# Changes to a minibinder against a Methanospirillum polymerase beta-like protein

The target was DNA polymerase, beta-like region, from Methanospirillum.

Target sequence: MDTQAVDEVIDWFCRKLEESGIRVTMIVLFGSYAKNRISQHSDIDLAVITPDFENVHILDRIPMVSEAEWSTVRKFNVPLDLILLTPEEYEQEDSIRMSFVRQGKCMPVHA

Starting binder sequence: DEDEDESEEEFYRRVFRRKRRRAERLFREYGFPFYVVPSDSPAPFAKRRGNNLYVYFGPGKALRVPLN

Co-folded model of the target and the binder:
């Protein structure tokens, strides 16, 4: 497991989301990979922020990204753990998990 | 080739089980009813079918979540 592959994983994932019709505003890397505390059982923790989730029930967001997620896991053999947010939710939700996301790194989304 | 991927099946099995348990906890936390159903999907996948969301975790078990 190397940290250089994280950028490649995120680039691929972002491209797959766009192929699925998702306008990706921001990808935030958080958790152990963002803190460089990677173990052999670590997931890559990503928040996907897009206006395309606006007025979409949280359960209906899951299938919107599922193909991109599993395509990425299959290609890189690394598990992903996703949080799916609108820009407003990212800015305004007050929860413990959101505090972890806001401490993460905003990743470049063009490639 | 297959020696490079010898733990791949064990890796996926562990990942799928963790994902299912996490999904169950999330659904309980949000108050979404869900039902465990059998799955012969070869891969993890989520799809809406009528008024239900199906979340698959490879072969074995899936979750069916009724939508309002």
């Amino acid at each position: 497991m190397d940290t250089q592959a994280v950028d490649e994983v995120i680039d691929w994932f972002c491209r797959k989301l766009e192929e699925s019709g998702i306008r990706v505003t921001m990808i935030v890397l958080f958790g152990s990979y963002a803190k460089n505390r990677i173990s052999q059982h670590s997931d890559i923790d990503l928040a996907v922020i897009t206006p395309d989730f606006e007025n979409v029930h949280i359960l209906d967001r899951i299938p919107m990204v599922s193909e991109a997620e599993w395509s990425t896991v299959r290609k890189f053999n690394v598990p992903l753990d996703l949080i799916l947010l609108t820009p407003e939710e990212y800015e305004q939700e007050d929860s413990i998990r959101m505090s972890f996301v806001r401490q993460g790194k905003c990743m470049p989304v063009h490639a | 080739d297959e020696d490079e991927d010898e733990s791949e099946e064990e890796f996926y099995r562990r990942v799928f089980r963790r994902k299912r348990r996490r999904a169950e906890r999330l659904f309980r936390e949000y108050g979404f009813p869900f039902y465990v159903v059998p799955s012969d999907s070869p891969a993890p996948f989520a799809k809406r079918r009528g008024n239900n969301l199906y979340v698959y975790f490879g072969p074995g078990k899936a979750l069916r979540v009724p939508l309002n």

All structures and binding outcomes here were predicted computationally, and none was measured in an assay.

## Design 1: A43T

Per the model, binding moved upward after A43T, relative to the starting binder. The starting binder had no reliable placement, whereas threonine at this loop position rested against target W70. Its larger, branched side chain may have given the indole ring more surface to meet. This became the parent, the best design so far and the base for further changes.

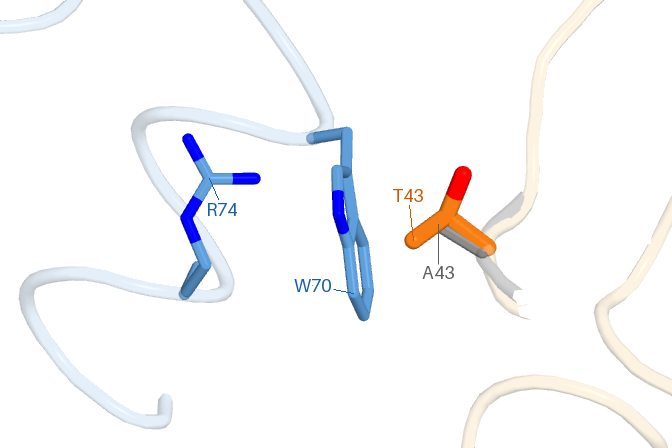
A43T, with the old side chain in gray, the new one in orange and target W70 and R74 in blue. Dashes in these pictures mark polar contacts in a single prediction; the text goes by what most predictions agree on, which may be fewer bonds.

## Design 2: E8D

Predicted affinity with E8D showed a steep decline from the parent. Binder E8, in the first helix, had no consistent target contact, yet shortening it left the complex unresolved. The contacts did not explain this, although aspartate's lower helix propensity might. The parent was kept.

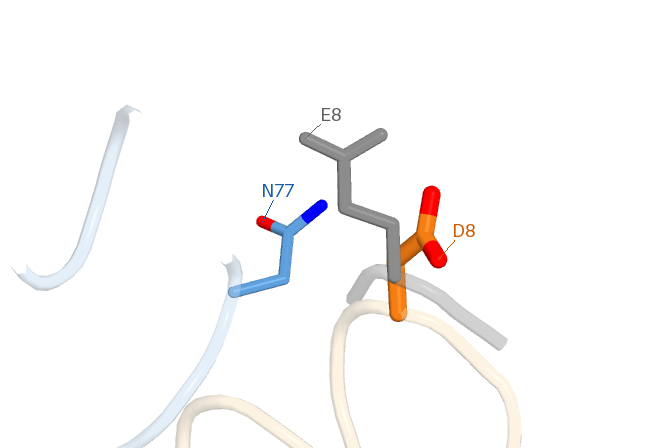
E8D near target N77, with the variant overlaid on the parent's pose.

## Design 3: F32L and T43A

Calculations indicated that F32L with T43A strongly disfavored complex formation. In the parent's loops, F32 had leaned on target H57, I58 and L59, and T43 on target W70. The variant could not be placed reliably and was dropped. Undoing A43T may have been enough, so leucine could not be blamed separately.

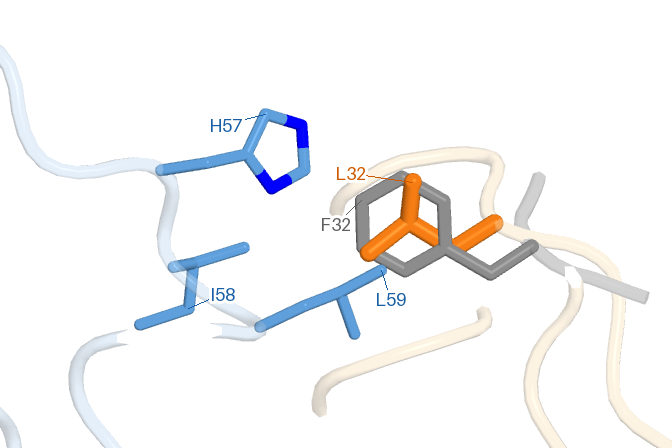
F32L beside target H57, I58 and L59.

## Design 4: E2V, E6P, K19I and L26A

Modelled binding fell sharply after E2V, E6P, K19I and L26A, and the parent stayed. Binder K19, in the first helix, had formed a salt bridge with target E69, while the other replaced residues had only grazed the target. No dependable complex emerged. Losing the charge pair was a plausible cause, though it was not isolated.

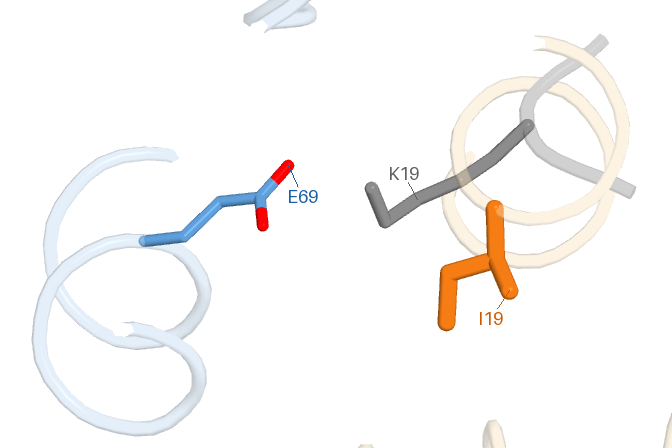
K19I beside target E69.

## Design 5: E6D, R14L, K19A and R48E

The affinity prediction for E6D, R14L, K19A and R48E was a large decline from the parent. Binder R14 had hydrogen-bonded to target H41, which binder E6 only brushed. Binder K19 and R48 had formed salt bridges with target E69 and D60, respectively. Stripping positive charge from a face that met acidic residues probably contributed to the loss of a clear binding mode. None of these changes was kept.

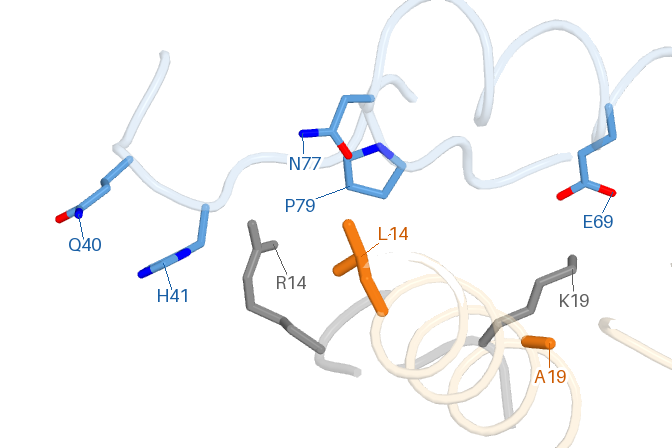
R14L and K19A among target Q40, H41, E69, N77 and P79.

## Design 6: Y30H

In the calculations, Y30H favored complex formation. Binder Y30, in the first helix, had touched target I58 and hydrogen-bonded to target R97. Histidine kept the I58 contact without that bond, suggesting that the bond was dispensable and a smaller ring suited the spot. This became the parent.

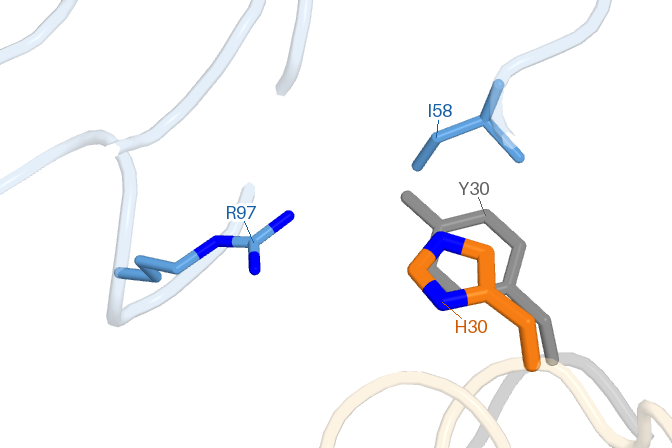
Y30H beside target I58 and R97.

## Design 7: F16L, T43V, A46P and R48H

Per the model, binding moved far downward after F16L, T43V, A46P and R48H. Binder F16 and T43 had both met target W70. In the binder's second strand, A46 had made a backbone hydrogen bond to target S66, and R48 had paired with target D60.

The variant had no convincing placement and was discarded. Proline lacks an amide hydrogen and fits strands poorly, and histidine is short and mostly neutral, so several changes could have contributed.

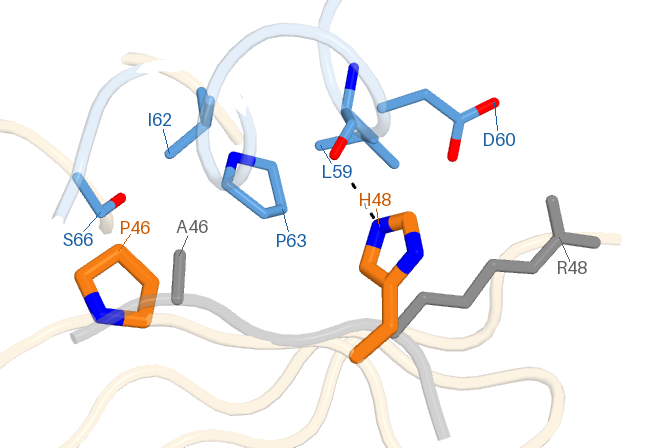
A46P and R48H near target L59, D60, I62, P63 and S66.

## Design 8: F32V, P38E, S39A and P44R

Predicted affinity with F32V, P38E, S39A and P44R improved over the parent. Binder loop residue P44 had sat against target W70. Arginine instead lay along target S66 and E67 and formed a salt bridge with E67, a plausible source of the gain. Target W70 lost its packing with binder Y12 and T43, but gained binder P42 and a hydrogen bond from the T43 backbone.

Binder V32 retained only target L59 among the phenylalanine's partners, while binder positions 38 and 39 had no persistent contacts before or after. All four changes were carried forward.

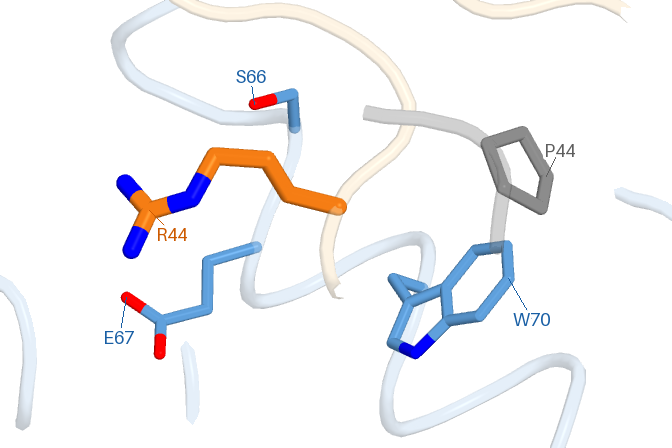
P44R near target S66, E67 and W70, with the old binder overlaid on the new pose.

## Design 9: R22Y and L53M

Calculations indicated that R22Y with L53M heavily disfavored the complex, so the parent remained. Binder R22, in the first helix, had formed a salt bridge with target D81, whereas tyrosine merely skimmed target L82 and R97. In the third strand, binder M53 preserved leucine's contacts with target L59 and P63, making the lost salt bridge the likelier cause.

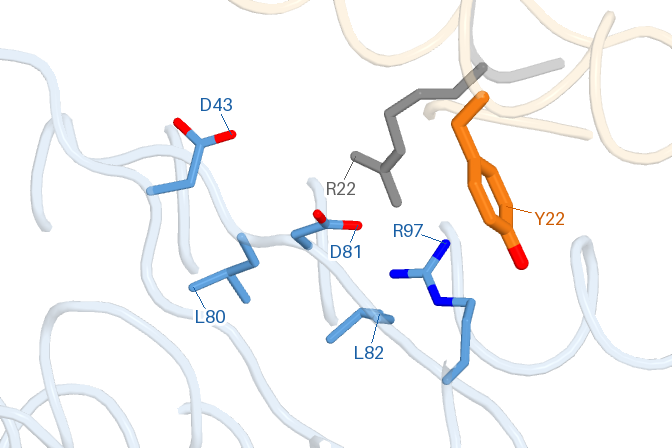
R22Y among target D43, L80, D81, L82 and R97.

## Design 10: R44P

Modelled binding dropped far below the parent after R44P. Restoring proline to this loop removed the charge that had paired with target E67, and the binder's placement became uncertain. This single reversion supported a real contribution from arginine in design 8, and R44 was retained.

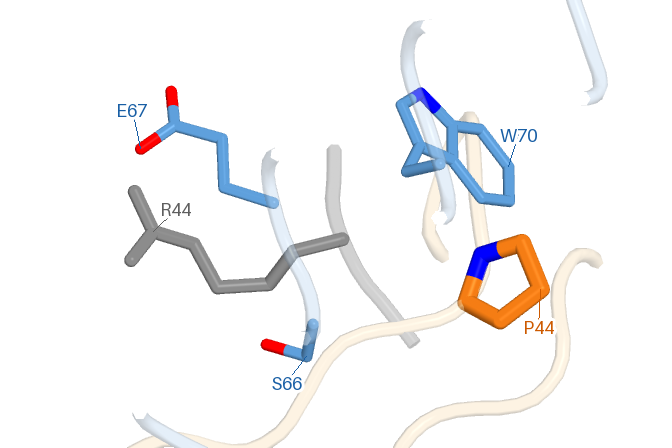
R44P near target S66, E67 and W70, with the variant overlaid on the parent's pose.

## Design 11: L67E

The affinity prediction for L67E was a severe decline. Binder L67, in the C-terminal loop, had nestled against target L59. With glutamate, the model found no trustworthy complex, perhaps because a carboxylate was a poor partner for that hydrophobic side chain. Leucine stayed.

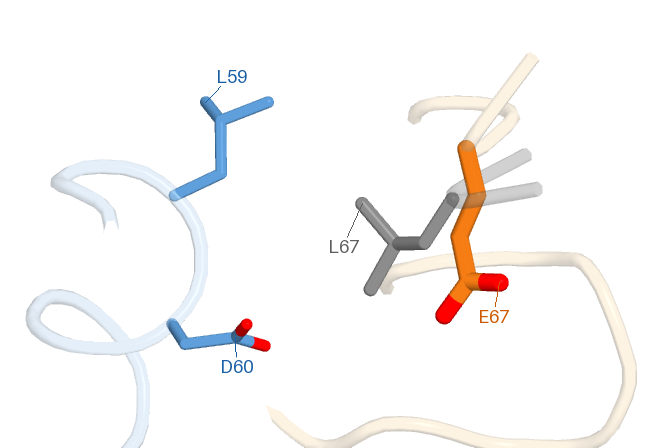
L67E near target L59 and D60, with the variant overlaid on the parent's pose.

## Design 12: F11Y and K47R

In the calculations, F11Y with K47R strongly disfavored association, and the pair was dropped. Binder F11, in the first helix, had fitted against target V73, N77, V78 and P79. Tyrosine hydrogen-bonded to the backbone of N77 and V78 but packed only against N77, apparently a poor trade for nonpolar contact. Binder position 47, in the second strand, just grazed target P63 with either side chain.

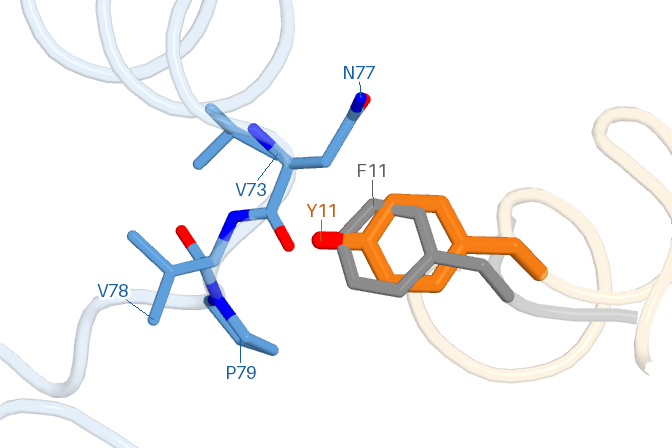
F11Y beside target V73, N77, V78 and P79.

## Design 13: D3H and E6H

Per the model, binding moved neither up nor down appreciably after D3H and E6H. In the binder's N-terminal loop, D3 had no lasting contact and E6 only brushed target H41. Neither histidine found a steady partner, and the parent was kept.

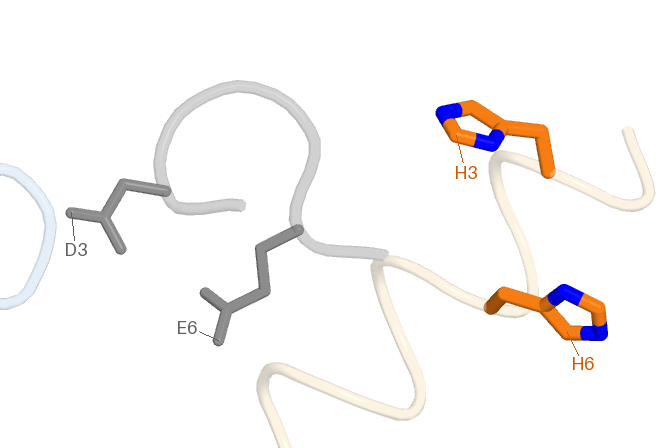
D3H and E6H, with the old binder overlaid on the new pose and no target residue close enough to draw.

## Design 14: E2Q

Predicted affinity with E2Q showed no real departure from the parent. Neither side chain engaged the target consistently from this loop position, so its charge seemed unimportant. The change was not adopted.

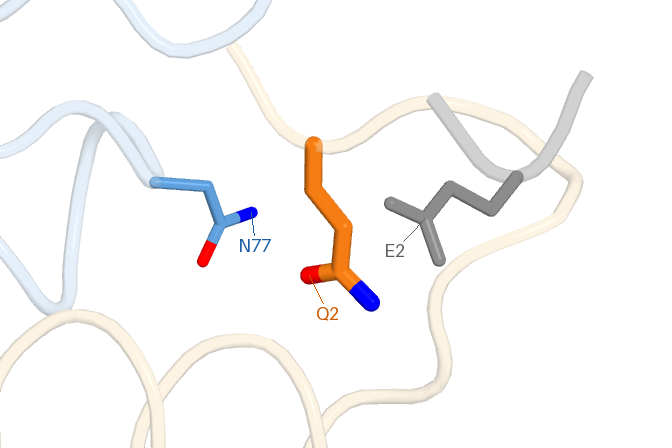
E2Q and target N77, with the old binder overlaid on the new pose.

## Design 15: D40E and K47R

Calculations indicated that D40E with K47R favored complex formation, and both entered the parent. Binder loop position 40 still lacked a stable contact, and binder R47 met target P63 as lightly as lysine had, so the contacts did not explain the gain. The tolerance of K47R here did point to F11Y as the problem in design 12.

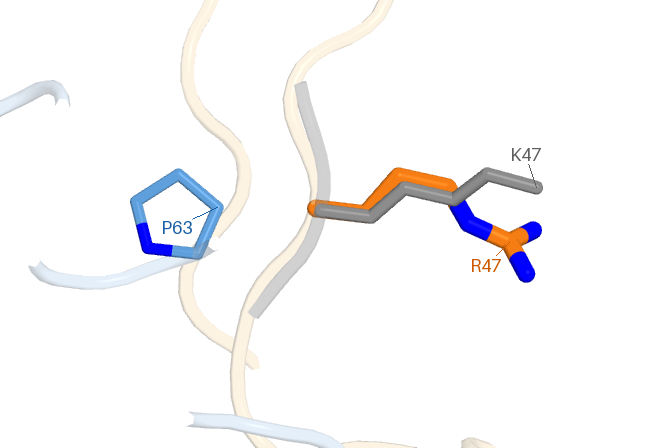
K47R beside target P63.

## Design 16: R25A and V65A

Modelled binding rose after R25A and V65A, making this the new parent. Neither binder position, in the first helix and fourth strand respectively, held a steady target contact before or after. Elsewhere, binder R22, L26 and V32 lost packing against target D81, I58 and L59, respectively. Nothing in these contacts accounted for the improvement.

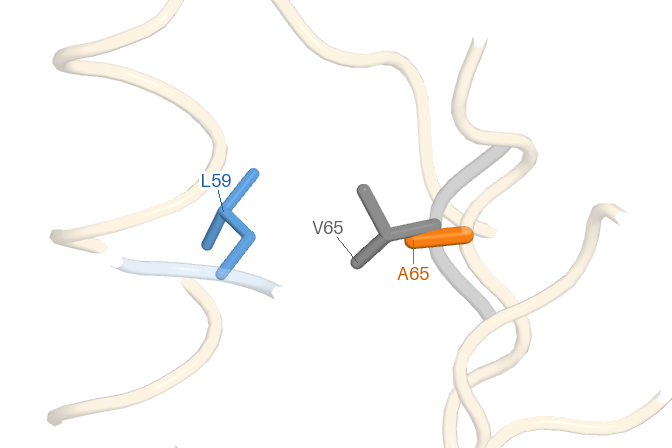
V65A near target L59.

## Design 17: E6G and F11Y

The affinity prediction for E6G with F11Y was a large decline, and neither was kept. Glycine gave up only a glancing contact with target H41. Tyrosine again lost the packing against target V73, V78 and P79, retaining N77. Although F11Y was never tried alone, the repeat suggested that this patch accommodated the hydroxyl poorly.

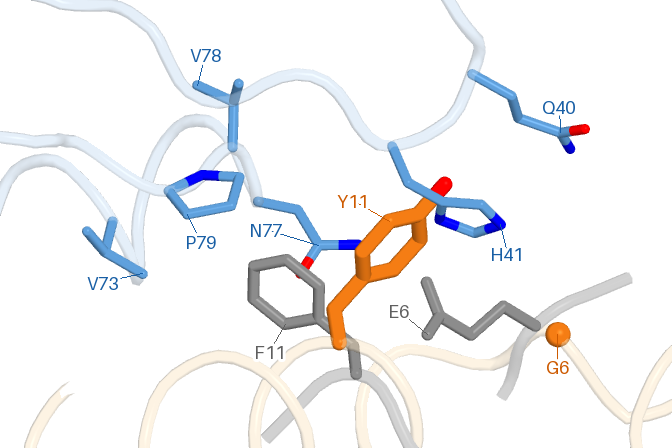
F11Y and E6G with target Q40, H41, V73, N77, V78 and P79.

## Design 18: E4F

In the calculations, E4F was roughly neutral toward complex formation. Binder loop residue E4 had only skimmed target Q40, and phenylalanine found no regular partner for its ring. The parent was retained.

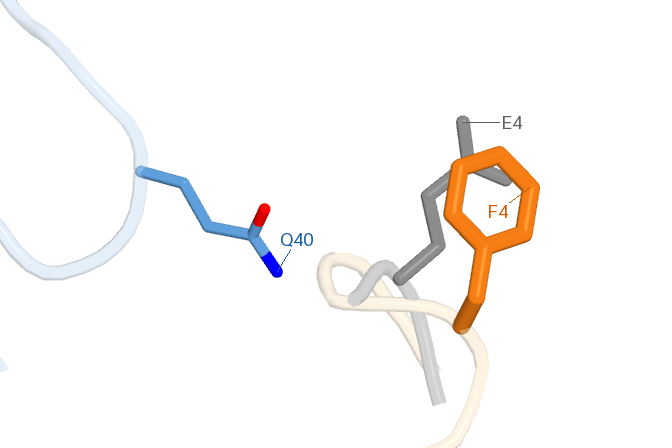
E4F near target Q40.

## The best design and what the predictions favored

Design 16 was the best overall, with a confidently modelled interface and far better predicted binding than the start. It carried R25A, Y30H, F32V, P38E, S39A, D40E, A43T, P44R, K47R and V65A.

Final binder sequence: DEDEDESEEEFYRRVFRRKRRRAEALFREHGVPFYVVEAESPTRFARRRGNNLYVYFGPGKALRAPLN

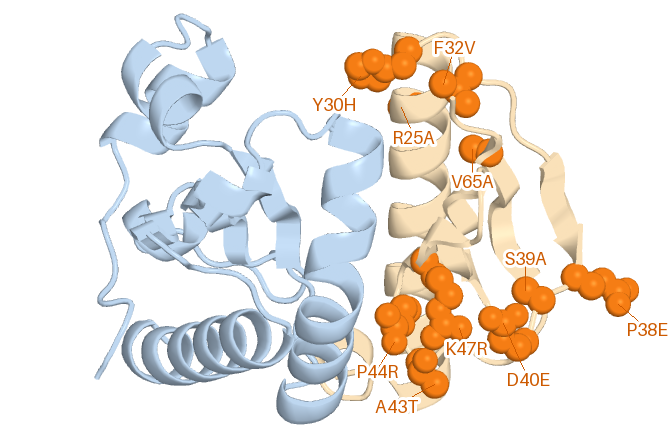
The final complex, with the target in pale blue, the binder in pale orange and side chains that differ from the start as orange spheres.

The predictions favored nonpolar side chains against the target's hydrophobic patches. Binder F11 covered target V73, V78 and P79, binder F16, P42 and F45 gathered around target W70, and binder L26, F27, L53 and L67 met target L59. Single changes also favored threonine over alanine at binder position 43 and histidine over tyrosine at 30.

Opposite the target's acidic residues, the model favored long, positively charged side chains. Binder R18 paired with target D43, R22 with target D43 and D81, K19 with target E69, R44 with target E67, and R48 with target D60, although only R44 was tested alone. Hydrogen bonds from binder R14 to target H41 and from the binder's A46 backbone to target S66 supplemented these.

The predictions argued against removing those positive charges, or giving the binder tyrosine at 11, glutamate at 67, aspartate at 8 or, less certainly, proline at 46. Changes confined to the binder's N-terminal loop made little predicted difference.